# A minibinder against a Gossypium disease resistance protein

The target was a disease resistance protein from cotton (Gossypium), or possibly one domain of it. The site lay mainly across a row of strands and their adjoining loops, where exposed aromatic rings sat among charged side chains.

Target sequence: MEKLIEELKGLQHLNILSIPIKGMSSLERFLSFNLFRCCTQALELSDFGVKVFNVLCLENMEHLETLEFLNCGSMKEIKMEKLHPWVFSSTNYTSRFQTLSTVRIFECNKLRDMTWLILAPNLSYIGIFGCKKMEEILSERKLDAVTGVIGISYPKPFLKLETLHLFRLPKLKSIYWNALPFPRMKLIHIFGCRGLKKLPLNSDSAKGNLLTIEGSKHWWARVEWENEATQYAFLPSFKPLASFKPA

Starting binder, 66 residues: MSEVEQVLDNWFSQYRSKRFIVSVKVNGKRVIREFTPEDLDEFLKKKYERLKRFLDEVLREDSEED

Backbone model:
Amino acid sequence: MEKLIEELKGLQHLNILSIPIKGMSSLERFLSFNLFRCCTQALELSDFGVKVFNVLCLENMEHLETLEFLNCGSMKEIKMEKLHPWVFSSTNYTSRFQTLSTVRIFECNKLRDMTWLILAPNLSYIGIFGCKKMEEILSERKLDAVTGVIGISYPKPFLKLETLHLFRLPKLKSIYWNALPFPRMKLIHIFGCRGLKKLPLNSDSAKGNLLTIEGSKHWWARVEWENEATQYAFLPSFKPLASFKPA
Amino acid sequence: MSEVEQVLDNWFSQYRSKRFIVSVKVNGKRVIREFTPEDLDEFLKKKYERLKRFLDEVLREDSEED
């Protein structure tokens, strides 16, 4: 690591850097160099032994587009620091992760939510795979605790989200606590999410989009809709699992 | 395109458009160079195979649900 870092420091105009980071000490050393904060576009964090990861340690990565967490089996929480409620003012909202467009989480088996995603307004892709204890994607309770205020009106997330992949999340019960507009949403894949019965969709969600929702017929039949009209509005978007396809 | 192939394509499509830097050994010394297409394929192959197995299992389990 250290020899590679010294060689990279000699490179002018390095705008693309993506390397796997294994463990917290390697991450801390990586972030100690301003060059890597400026130039890293994709960051893979794997095999972390931490129980709590403070995501704001990544906030000054000026070009970070992709963040992946792989096999962080001890991680119970991706923590946000306490935030003043003014951070979420509609007139002065300033996101911490403006460049972040892609987030992937693979087999982080103690992680319960991804509420920090509220700080990333420009996400186009979210993929969450095999997180056995994940209960919510965004948690209103956690945001209220972080701000210290109940009932604050948070800015709507996922305004640029085009693709949502949710695979094997057996404890997942909620994506968001209200319906969301999803003006850019094109593809939702939900498989292995037996407890997910409500989607954050109303009759105005994804209006005008060519939206595809893929999942099993049994899961779709269990989804609870605002009303029958909303259910019918999304039925043409549903494409059941096309099983039996060996390559 | 199968559902598995669609997820895999989405996962890996951004890496094909980006330039990556790798450290390799040449004559016992580490040298920094840009990834060739072959280097990128090898780097992604292990992730691809693991994710594909995972997705195949999830879809099989989901289709076996009543």

The structures and binding effects described here, however plausible, were computed and not measured. Each mutant was built on, and compared with, the best design up to that point, called the reference.

## The helices and the aromatic surface

In the modelling, L55V appeared to compromise binding severely. Leu55, in the binder's second helix, had rested against target Phe129 and Phe167, and with valine no reliable binding arrangement emerged. Valine is shorter and less suited to helices, so it probably could not sustain that packing. Leucine stayed.

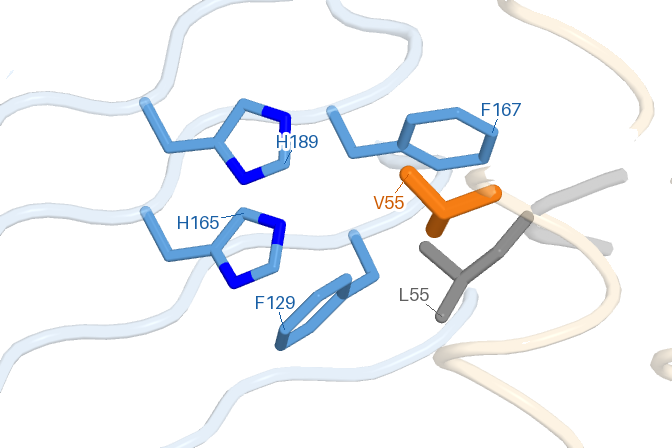
L55V beside target Phe129, His165, Phe167 and His189, with the old side chain gray, the new one orange and target residues blue. In every panel, a dashed line is a polar contact in that particular model; some don't hold up in repeat predictions, and the text doesn't count them.

Judged against the reference, E3V conferred greatly improved predicted binding and was carried forward. Glu3, in the binder's first helix, had held its negative charge near target Glu214. Valine instead nestled against target Phe167, His189, Phe191 and Glu214. Binder Gln6 also reached target His189, while binder Tyr15 lost a hydrogen bond to target Glu68. Replacing charge repulsion with nonpolar packing likely explained the gain.

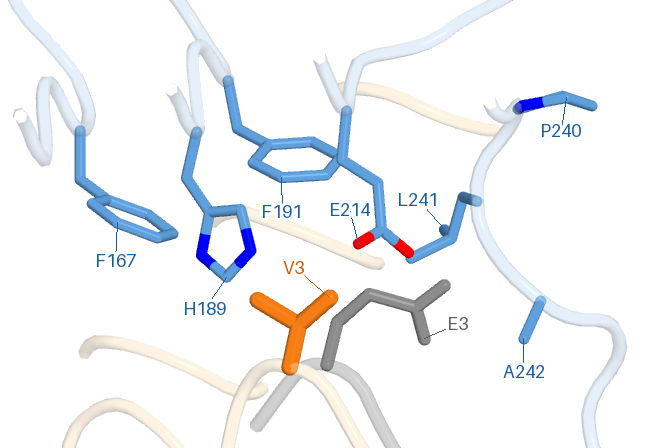
E3V among target Phe167, His189, Phe191 and Glu214.

The second helix was altered by K47F, and the modelled grip stayed about as it was. Binder Lys47 had formed a salt bridge with target Glu44, whereas phenylalanine lay against target Leu70 and Phe106. One kind of contact seemed to compensate for the other, and the edit was not kept.

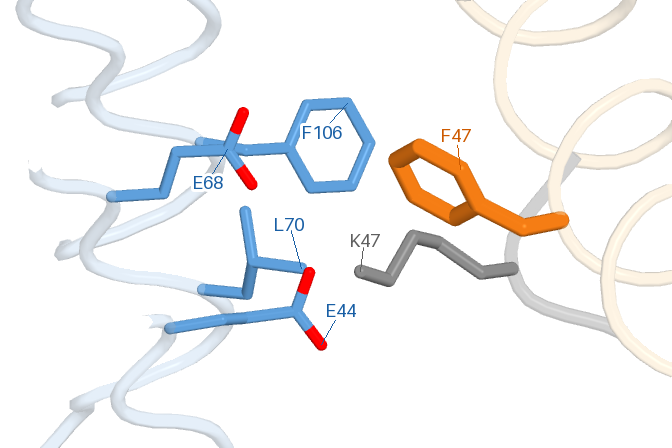
K47F near target Glu44, Glu68, Leu70 and Phe106.

## The strands and the surface around target Phe106

In the calculations, F20V and L51I together appeared to boost binding, and both entered the reference. In the binder's first strand, Phe20 had touched target Ser18, while valine found no lasting partner. In the second helix, Ile51 preserved leucine's contact with target Phe106.

Binder Ile21 gained a backbone hydrogen bond with target Ser18 and contact with Leu17, and binder Trp11 shifted from target Leu70 to Glu68. Removing the ring may have let the strands pair more closely, but neither edit was tested alone.

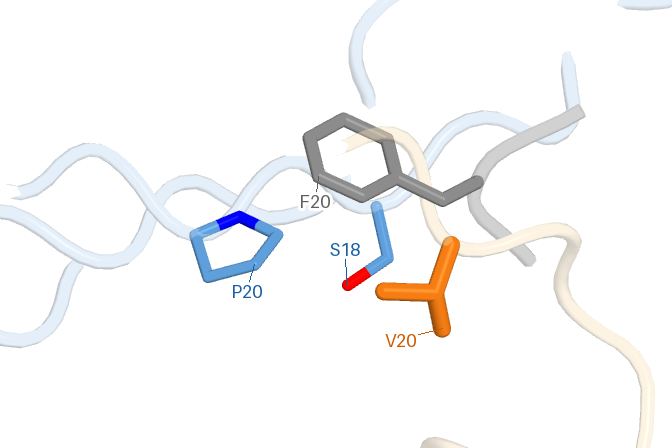
F20V near target Ser18 and Pro20, with the old binder laid onto the new pose.

Relative to the reference, W11F with R30L conferred little change in predicted binding, and neither was retained. In the first helix, phenylalanine kept tryptophan's packing against target Glu68, Arg104, Phe106 and Phe129 but could not donate its hydrogen bond to Glu68. In the second strand, leucine reached target Ser26, where arginine had made no persistent contact. Binder Tyr15 also gained a hydrogen bond to target Glu44, so gains may have offset losses.

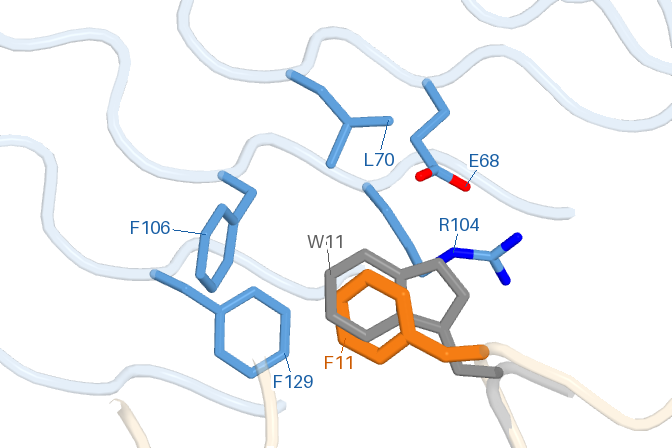
W11F among target Glu68, Arg104, Phe106 and Phe129.

Altering the second helix by F54L left the computed grip much the same. Leucine retained target Phe106, Glu107 and Phe129 but gave up the ring's reach to Gly130, Phe167 and Arg168. Contacts also shifted elsewhere, without clearly explaining this tolerance. The reference kept Phe54.

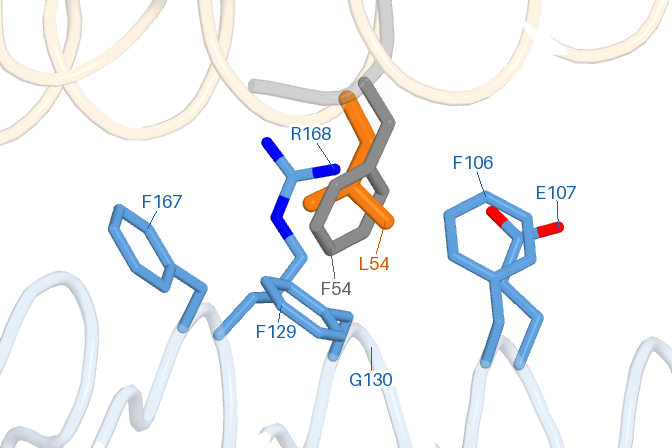
F54L beside target Phe106, Glu107, Phe129, Gly130, Phe167 and Arg168.

As modelled, V22G appeared to strengthen binding, and this mutant became the reference. Val22, in the binder's first strand, had lacked a stable target contact, and glycine only grazed target Ser18 and Ile19. However, binder Ile21 gained packing against target Leu8, and binder Tyr15 a hydrogen bond to target Glu44. The benefit was plausibly indirect, with removal of the side chain letting nearby residues settle.

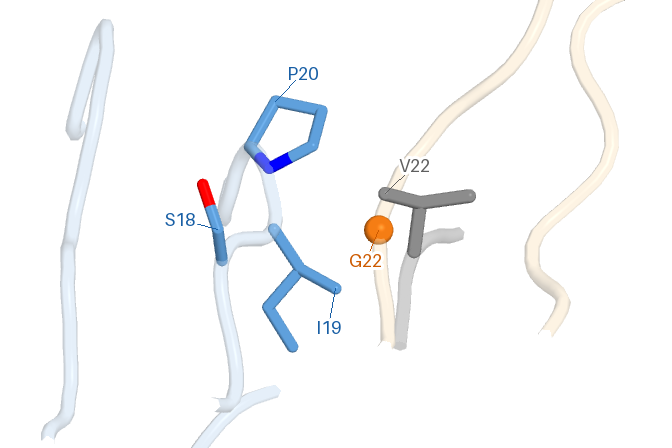
V22G near target Ser18, Ile19 and Pro20.

## Polar positions around the interface

Compared with the reference, N10V conferred sharply diminished predicted binding and was dropped. Asn10, in the binder's first helix, had made hydrogen bonds with target Arg104, including through the backbone, and leaned on target Tyr125. The valine mutant could not be placed on the target with confidence. Its branched, nonpolar side chain probably suited neither the polar contact nor the helix.

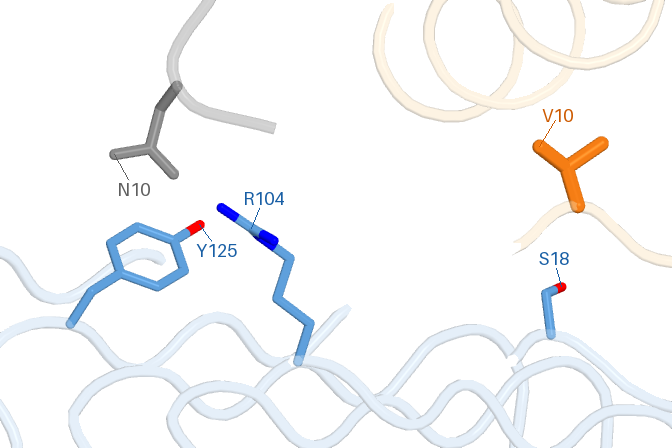
N10V near target Ser18, Arg104 and Tyr125, with the mutant laid onto the earlier design's pose.

The binder's tail was altered by E65L, with essentially no effect on its expected grip. Leucine still lay against target Arg194 but lost glutamate's salt bridge to it. That charge pair, on a presumably mobile loop, seemed to contribute little. Glutamate remained.

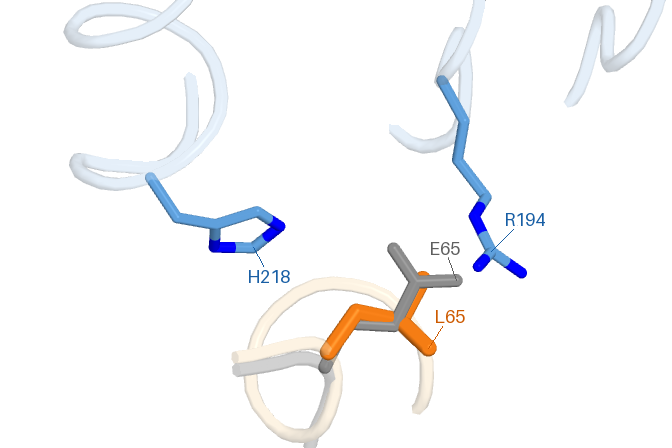
E65L beside target Arg194 and His218.

In the prediction, R19Y appeared to compromise binding, so it was set aside. Arg19, in the binder's first strand, had touched target Leu11 and His13 and shared a backbone hydrogen bond with Ile16. Tyrosine touched target Leu11 and Leu14, but the backbone bond disappeared. Binder Tyr15 and Lys18 also lost contact with target Ile16, and Tyr15 its bond to target Glu44, suggesting that the ring displaced this stretch of the binder.

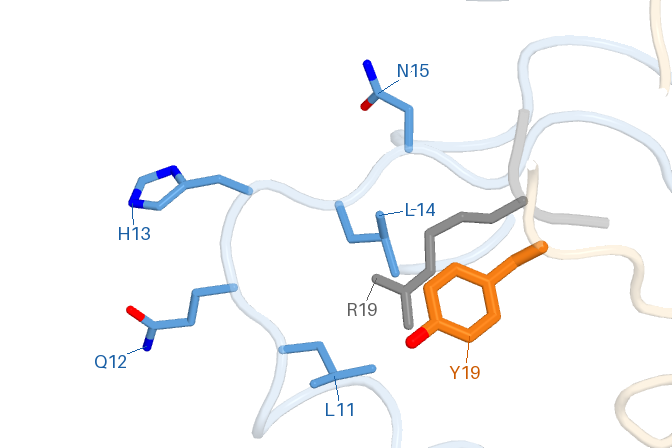
R19Y along the target loop from Leu11 to Asn15.

Against the reference, R60K conferred no appreciable change in computed binding and was not adopted. Arginine in the second helix had only brushed target Phe244, and lysine lay more fully against it. The charge was conserved, and the added contact apparently mattered little.

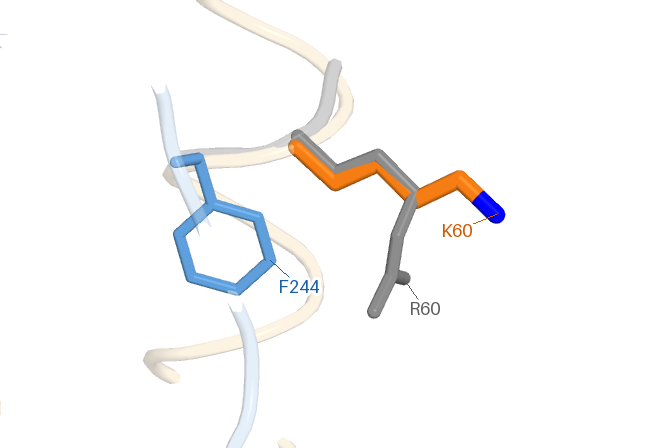
R60K beside target Phe244.

The binder was altered by V20W and K47Y, and its predicted grip loosened. On the first strand, tryptophan extended valine's contact with target Ile16 to Asn15, Leu17 and Ala42. On the second helix, tyrosine traded lysine's salt bridges with target Glu44 and Glu68 for contact with Leu70. Binder Trp11 lost packing against target Glu68, and binder Gln14 its hydrogen bond there. The added bulk may have disturbed this polar network, though neither edit could be blamed alone. Both were discarded.

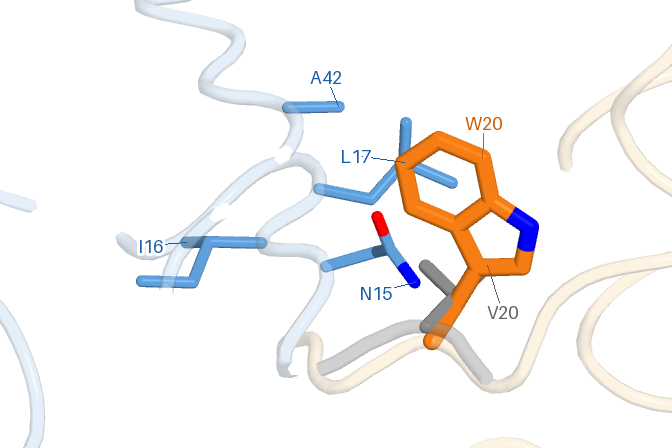
V20W among target Asn15, Ile16, Leu17 and Ala42.

## The surface around target Phe191 and Phe244

In the modelling, Q6N with V58E appeared neutral, and the reference stood. In the first helix, asparagine kept glutamine's contact with target His189 and added a hydrogen bond to His165. In the second, glutamate lost valine's contact with target Phe167 but gained a salt bridge to Arg168 and a hydrogen bond to the Gly192 backbone. Binder Glu61 meanwhile lost its own bridge to that arginine, so the new interactions may simply have replaced old ones.

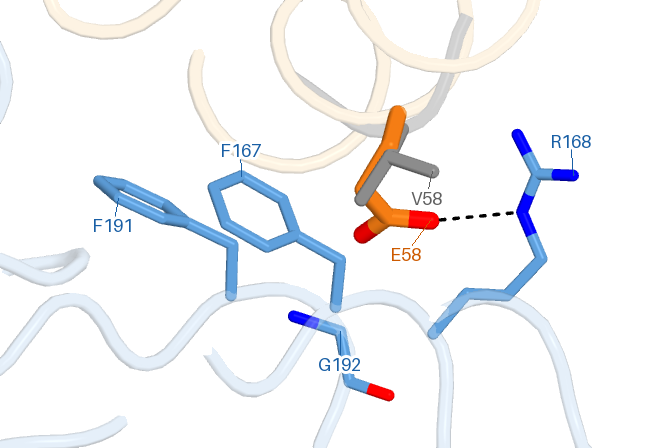
V58E among target Phe167, Arg168, Phe191 and Gly192.

Judged against the reference, L59I made little difference to predicted binding and was not carried forward. Isoleucine in the second helix maintained leucine's contacts with target Phe191 and Leu241, while both it and binder Asp56 lost target Phe244. That ring therefore seemed a dispensable partner.

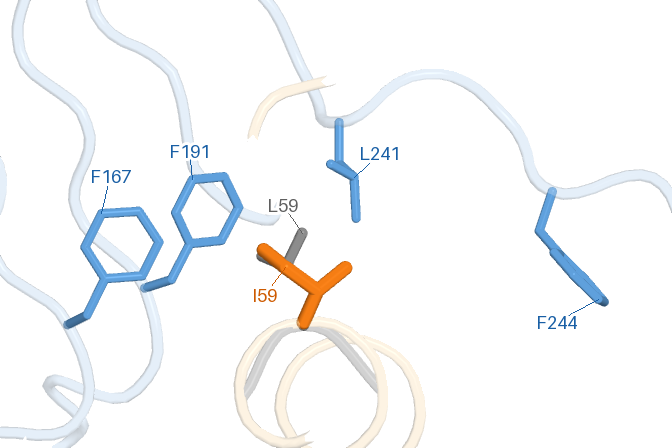
L59I near target Phe167, Phe191, Leu241 and Phe244.

The same helix was altered by D56K, leaving the modelled grip about level. Aspartate had rested on target Phe244, whereas lysine merely skimmed Phe244 and Ala247. With no salt bridge to the target at stake, charge reversal presumably cost little. Aspartate was kept.

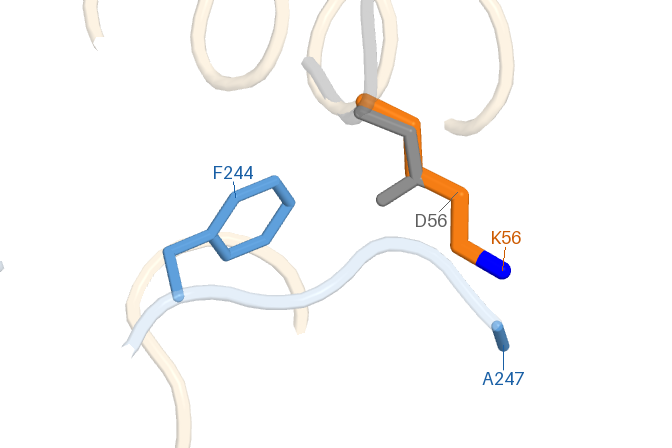
D56K near target Phe244 and Ala247.

## The strand edge and the middle of the second helix

As computed, R19S appeared neutral and was not retained. Serine lost arginine's contacts with target Leu11 and His13 but preserved the backbone hydrogen bond with Ile16. Taken with the tyrosine mutant, this suggested that backbone pairing mattered more here than side-chain packing.

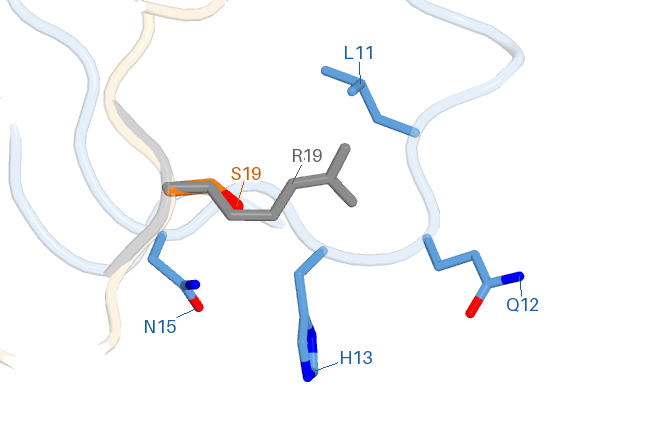
R19S beside target Leu11, Gln12, His13 and Asn15.

Compared with a reference now carrying Gly22, F54L again conferred no clear change in predicted binding. Leucine held target Phe106, Glu107 and Phe129 and relinquished Gly130, Phe167 and Arg168. The retained packing may have sufficed, perhaps helped by new contacts from binder Asp62 and Asp66 to target Ser216. Phenylalanine stayed.

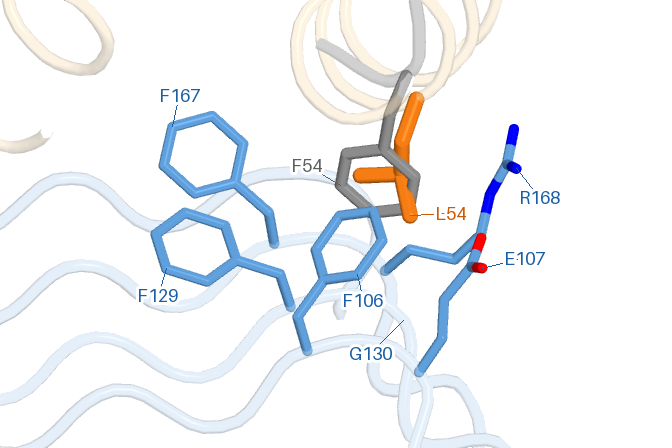
F54L among target Phe106, Glu107, Phe129, Gly130, Phe167 and Arg168.

## The interface as a whole

The best design combined E3V, F20V, V22G and L51I. It was predicted to bind far better than the start, with a confidently modelled interface.

Final binder: MSVVEQVLDNWFSQYRSKRVIGSVKVNGKRVIREFTPEDLDEFLKKKYERIKRFLDEVLREDSEED

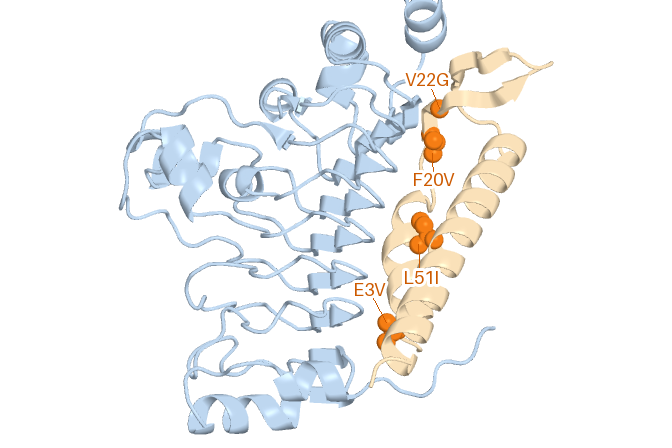
The whole final complex, with the target pale blue, the binder pale orange and side chains that differ from the start as orange spheres.

The predictions favored nonpolar side chains over target Phe106, Phe129, Phe167 and Phe191, supplied by binder Val3, Val7, Trp11, Ile51, Phe54, Leu55, Val58 and Leu59. The strongest preferences were for valine over glutamate at binder position 3, near target Glu214, and for leucine over valine at 55. Binder positions 54 and 59 tolerated similar hydrophobic residues, and 56, 60 and 65 were indifferent to the edits tried.

Among polar contacts, the predictions favored binder Asn10, hydrogen-bonded to target Arg104, over a nonpolar valine. They also favored backbone pairing of binder residues 19 and 21 with target Ile16 and Ser18, with glycine at binder position 22 and, less certainly, a small side chain at 20. Bulky aromatics at binder positions 19 and 20 looked best avoided, since the contacts they made did not bring stronger predicted binding.